Engineer: The surface this minibinder covers is a largely helical patch on a bacterial IS21 family transposase, where nonpolar and charged side chains lie close together.

The target is: MAQLGFVDRHEAVHFLGPPGTGKSHLATALGVEAVKAGKSVYFTNLADLIGSLARSEREGRLQERIRFFCRPSLLIVDEIGYLPVVQGGGNLFFQLVNARYERGAMILTSNRGFAEWGDVFGDPVVATALLDRLLHHAVVVQIEGSSYRLRQHAELMPEHVRSKALIAPPAFAPPQKPRGRAPKNPQSSLASTSA

The starting binder is: QHYDVRTPGGRRYVRSLREQMEFLEEESGEESEELRELLREIEKYQDEGDSEKFEERLVEFIRARRRHFPEELEEYYRKNL

In silico complex, binder last:
Amino acid sequence: MAQLGFVDRHEAVHFLGPPGTGKSHLATALGVEAVKAGKSVYFTNLADLIGSLARSEREGRLQERIRFFCRPSLLIVDEIGYLPVVQGGGNLFFQLVNARYERGAMILTSNRGFAEWGDVFGDPVVATALLDRLLHHAVVVQIEGSSYRLRQHAELMPEHVRSKALIAPPAFAPPQKPRGRAPKNPQSSLASTSA
Amino acid sequence: QHYDVRTPGGRRYVRSLREQMEFLEEESGEESEELRELLREIEKYQDEGDSEKFEERLVEFIRARRRHFPEELEEYYRKNL
Repeated sequence: MAQLGFVDRHEAVHFLGPPGTGKSHLATALGVEAVKAGKSVYFTNLADLIGSLARSEREGRLQERIRFFCRPSLLIVDEIGYLPVVQGGGNLFFQLVNARYERGAMILTSNRGFAEWGDVFGDPVVATALLDRLLHHAVVVQIEGSSYRLRQHAELMPEHVRSKALIAPPAFAPPQKPRGRAPKNPQSSLASTSA
Repeated sequence: QHYDVRTPGGRRYVRSLREQMEFLEEESGEESEELRELLREIEKYQDEGDSEKFEERLVEFIRARRRHFPEELEEYYRKNL
């Protein structure tokens, strides 16, 4: 059983780490589990997403395109920081992020730390606005090489992936919860099952 | 190390956080010791190259800033975006 509560809570999951550490695979695996649970999921990368928004803006249909990307229960945006963002793309992305904020879950993967987002999007103010929306209700998973840090967030993995990792309780809690709310901890509910 | 918090871009971003915090404090007429302490920790962990603690404190700073200056922060976005 994968932990998909973040989808119902309209939260974000960020996978941060070097290229080739399996971030896209983990994001895709969570997406597959969400589909199996009856959730609508859209998978894209940042360059394609911004390109779609920019084309729709030029055609005078930006708000229609934003509504399109707001319909899935889960939007997965892969590869933040891999390619330069076209001029004005950060503002387009912010409009989408703002439209989904507290209304739709996201998974984001990035090879750049949050402090580098000013350069990724070409504007530190855009980076501030994005992170304000994206980190307010978030789980951040840092991948620092092999799968060691991934094991500390095993509750986000499908059962077949999770069974290969060392399990540790999550130390991280979303800020939207009241003081004293425990983060989800799959250790008390662990069972080896196929998904 | 897949990312280094001490890059020129990372340092520019942290400087911008300090400038933004000072702007929000001036607009509200109030200072936040929580934000000032978090920013000092961000700067410390940046200088030490401790990316894990840097990112944790950055997340805390972003969340605390929204708690302390919610209306000023929205106005900042409106004026600058």

Analyst: The binder has 81 residues, so any higher number belongs to the target. Every structure and effect here comes from a computed prediction of the interface, and none is measured.

Engineer: Binder E26, in helix 1, makes no lasting contact with the target. Will the target be bound less tightly after E to K at position 26?

Analyst: No, more tightly, by prediction, so this mutant becomes the parent. K26 makes no lasting contact either, but the binder shifts: its Y13 reaches target P124 and T128, and its E55 forms a salt bridge with R151. The benefit looks indirect, and its cause is unclear.

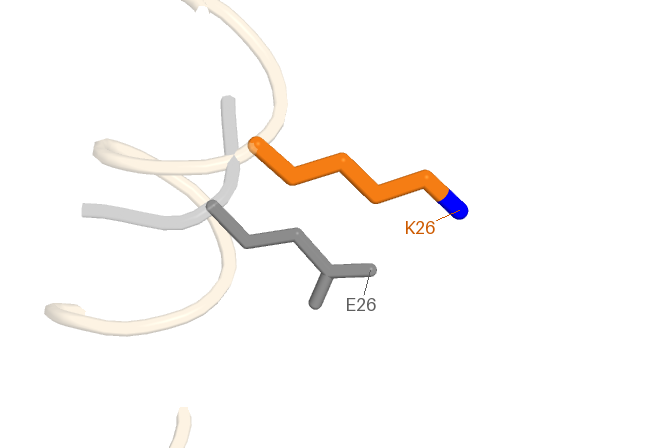
E to K at position 26, with the old side chain gray and the new one orange; target residues, blue elsewhere, are too distant to appear. In every panel, a dashed line is a polar contact in that particular model; the text follows the consensus of the predictions, so the two can differ.

Engineer: The binder's terminal L81 rests against target F94 and V126. Rate L to Q at position 81 as positive, negative, or null for affinity.

Analyst: Strongly negative, the prediction says. Q81 only grazes N91 and F94, and the salt bridges to target R149 and R151 disappear. A polar amide probably covers this nonpolar patch poorly. The parent keeps leucine.

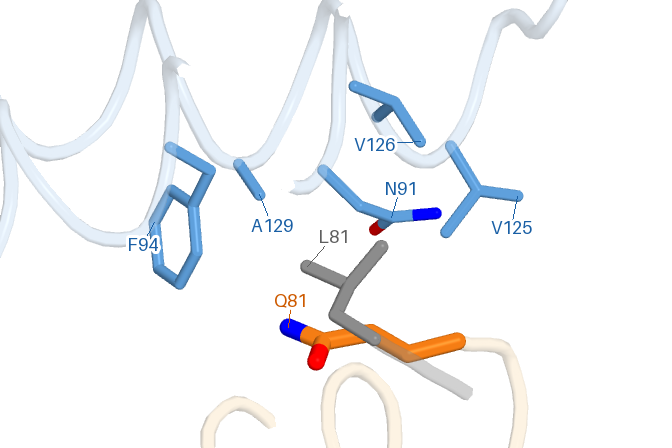
L to Q at position 81, with target N91, F94 and V126.

Engineer: Binder E74 pairs with target R133 but sits near the like-charged D132. E to M at position 74: good idea or bad idea for binding?

Analyst: Bad idea; predicted binding drops sharply, so glutamate stays. M74 lies against R133, and the binder shifts. Losing the salt bridge apparently outweighs any relief from repulsion.

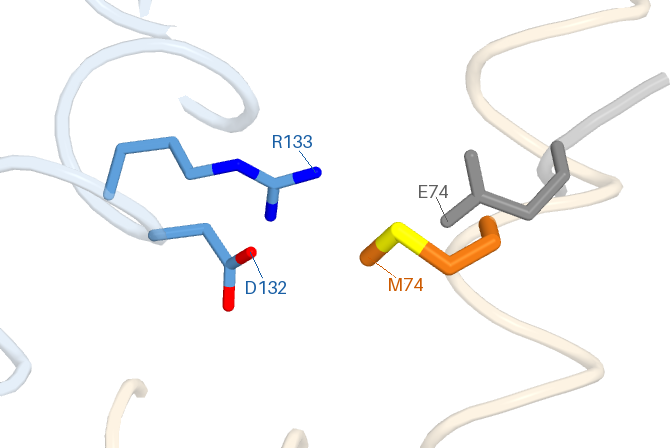
E to M at position 74, with target D132 and R133.

Engineer: Back to binder L81, on F94 and V126. Would ordering L to N at position 81 give me a better binder than I have now?

Analyst: No, a far worse one is predicted, and the parent stands. N81 just brushes N91 and V126 in a shifted pose. With both amides faring badly, this site seems to need nonpolar bulk.

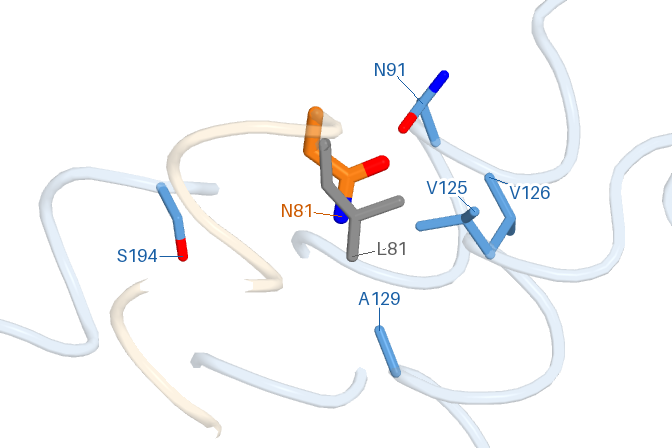
L to N at position 81, the old binder overlaid on the new pose, with target N91, V125 and V126.

Engineer: Binder R65, in helix 3, only skims target T128. Will the target be bound less tightly after R to Q at position 65?

Analyst: Yes, much less tightly in the model, so arginine remains. Q65 has no persistent target contact, and the binder adopts a different pose. That faint original contact doesn't explain so large a loss.

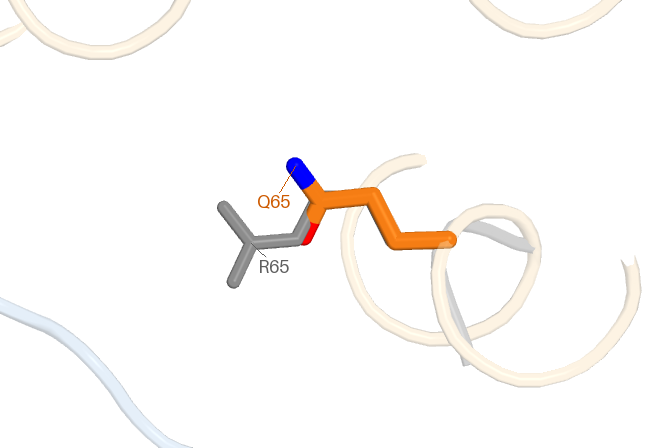
R to Q at position 65, the old binder overlaid on the new pose, with no target residue near enough to show.

Engineer: Binder Y13, in helix 1, lies against target A115 and P124 and hydrogen-bonds to T128. How does Y to L at position 13 rate for affinity?

Analyst: Positive, as computed, and this mutant is the new parent. L13 keeps the A115 and P124 contacts, while binder Q20 now hydrogen-bonds to T128 and L81 reaches V125. Leucine may supply the useful packing while letting its neighbours settle closer.

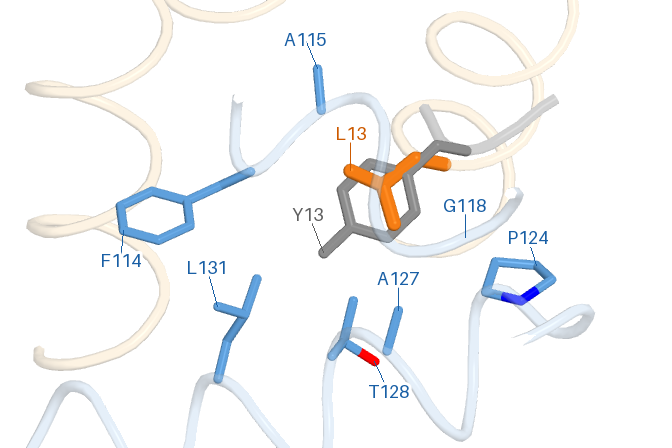
Y to L at position 13, with target A115, P124 and T128.

Engineer: Binder R63, in helix 3, hydrogen-bonds to the target backbone at L135 and A138. R to L at position 63: good idea or bad?

Analyst: Good idea; predicted affinity rises, and the change joins the parent. L63 nestles against L135 and A154, and binder Y3, E55 and L58 gain contacts with A115. Nonpolar packing plausibly pays better here than hydrogen bonds that compete with water.

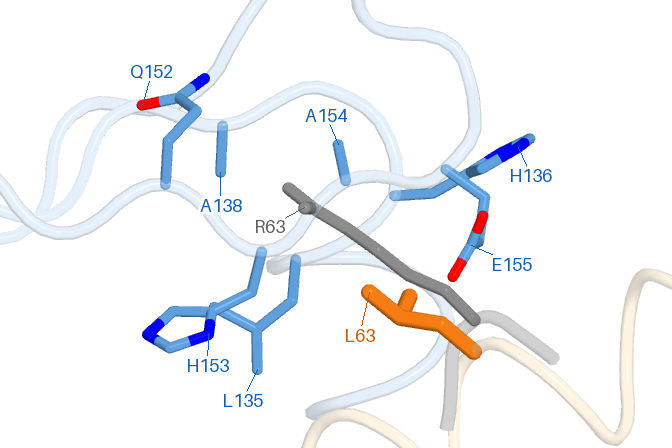
R to L at position 63, with target L135, A138 and A154.

Engineer: Next door, binder I62 sits on target T128, L131 and D132. Would ordering I to Y at position 62 give me a better binder?

Analyst: No, it's expected to be much worse, so isoleucine stays. Y62 touches T128, L131 and L135, but the pose shifts, and binder V59 and L63 both lose L135. The ring is probably too bulky for this spot.

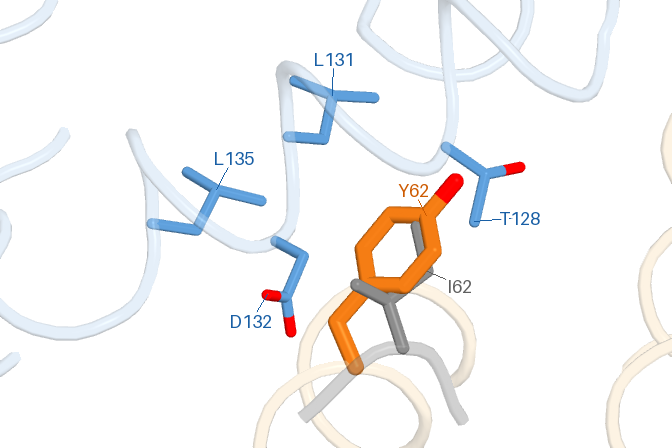
I to Y at position 62, with target T128, L131, D132 and L135.

Engineer: Binder E55, in helix 3, touches target G113 and F114, hydrogen-bonds to the backbone of F114 and A115, and pairs with R151. Will binding be less tight after E to L at position 55?

Analyst: Yes, less tight by prediction, leaving the parent as it is. L55 leans on F114 and R151 in a shifted pose. It can form neither the hydrogen bonds nor the salt bridge, which likely accounts for the loss.

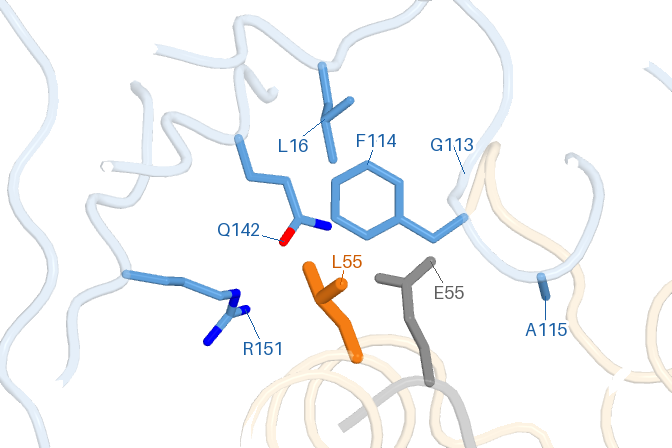
E to L at position 55, with target F114, A115 and R151.

Engineer: Take the same glutamate, with its backbone bonds and its bridge to R151. Rate E to W at position 55 for affinity.

Analyst: Strongly negative in the model, so E55 is retained. W55 spreads over target F114, V140, R151 and H153, yet that packing seems unable to replace the carboxylate's polar bonds.

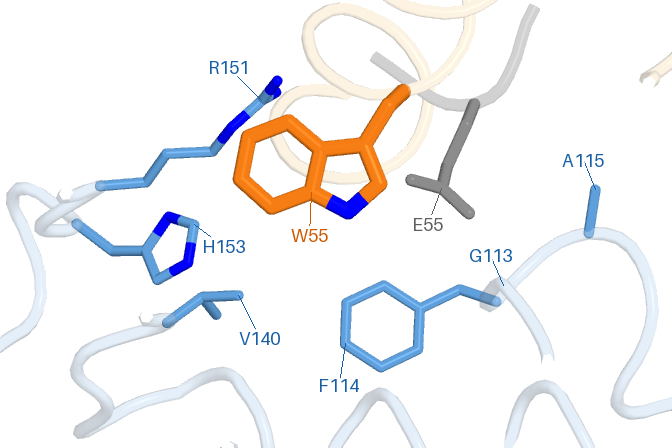
E to W at position 55, with target F114, V140, R151 and H153.

Engineer: Binder F54, also in helix 3, contacts target A115. F to L at position 54: good idea or bad?

Analyst: Neither, really. Predicted binding holds about steady, and the parent keeps F54. L54 still meets A115, so the aromatic ring appears dispensable.

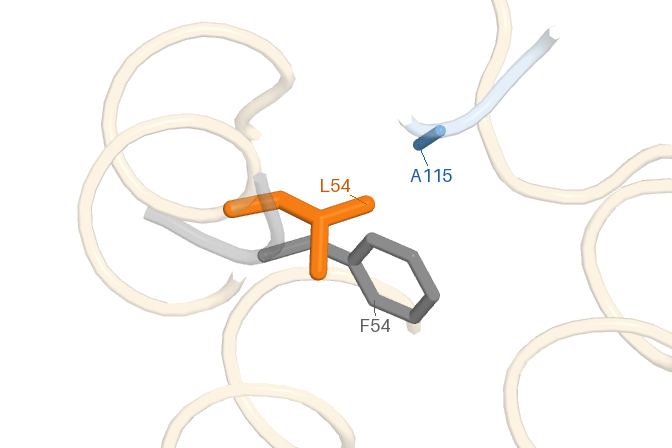
F to L at position 54, with target A115.

Engineer: In the current parent, binder L13 rests on target A115. Would ordering L to I at position 13 give me a better binder?

Analyst: No, a worse one, as modelled, so leucine stays. I13 touches P124 and T128 but lets go of A115. Branching next to the backbone may suit this helical site less well.

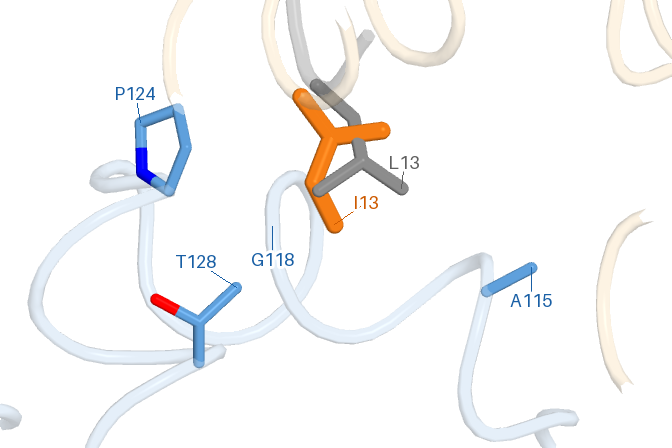
L to I at position 13, with target A115, P124 and T128.

Engineer: Binder Q20, in helix 1, hydrogen-bonds to target T128. Will the target be bound less tightly after Q to M at position 20?

Analyst: No, about equally tightly by prediction, and the change isn't adopted. The pose shifts, and M20 merely grazes V125. The hydrogen bond seems to contribute little.

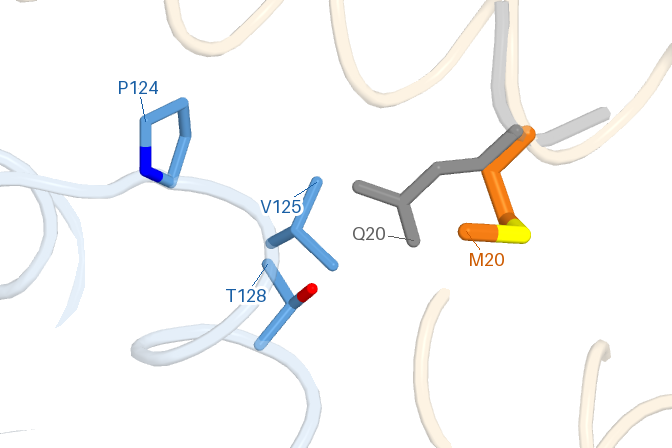
Q to M at position 20, with target P124, V125 and T128.

Engineer: Return to binder I62, against T128, L131 and D132. Is I to T at position 62 positive, negative, or null for affinity?

Analyst: Negative, as computed, and the parent is unchanged. Of those three contacts, T62 keeps only D132. Threonine is probably too small and polar to fill the space, where tyrosine seems too large.

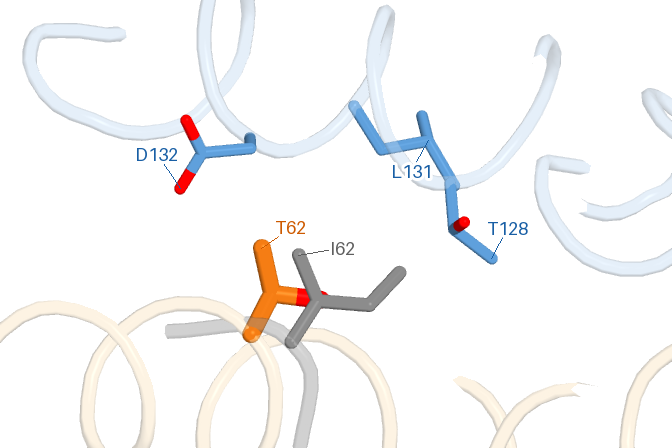
I to T at position 62, with target T128, L131 and D132.

Engineer: Binder Q20 still has its hydrogen bond to T128. Q to K at position 20: good idea or bad?

Analyst: Neither; modelled binding is about the same, so glutamine remains. K20 gives up that bond and only brushes V125, again suggesting a tolerant position.

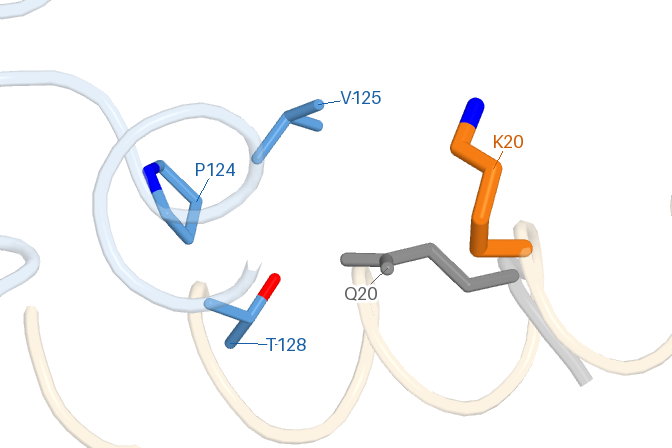
Q to K at position 20, with target P124, V125 and T128.

Engineer: Which design comes out best overall?

Analyst: The parent carrying E to K at position 26, Y to L at position 13 and R to L at position 63. It is predicted to bind far better than the starting design, and its interface is modelled with confidence.

Its sequence is: QHYDVRTPGGRRLVRSLREQMEFLEKESGEESEELRELLREIEKYQDEGDSEKFEERLVEFILARRRHFPEELEEYYRKNL

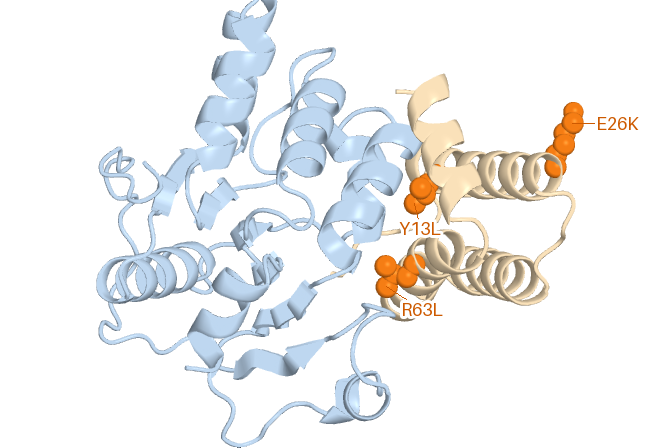
The final complex, with the target pale blue, the binder pale orange and the side chains that differ from the start as orange spheres.

Engineer: So what does this target want from a binder?

Analyst: The predictions favor medium-sized nonpolar side chains at four binder positions: leucine at 13 against A115, isoleucine at 62 against T128 and L131, leucine at 63 against L135 and A154, and leucine at 81 on the patch around F94. They also favor two glutamates, one at 55 for R151 and the backbone of F114 and A115, the other at 74 for R133. Lysine at 26 and arginine at 65 are preferred too, for reasons their own contacts don't reveal. Positions 20 and 54 tolerate the changes tried.

The predictions argue against trading either glutamate for a nonpolar residue, putting an amide at 81, using isoleucine at 13, or giving position 62 a bulky ring or a small polar side chain.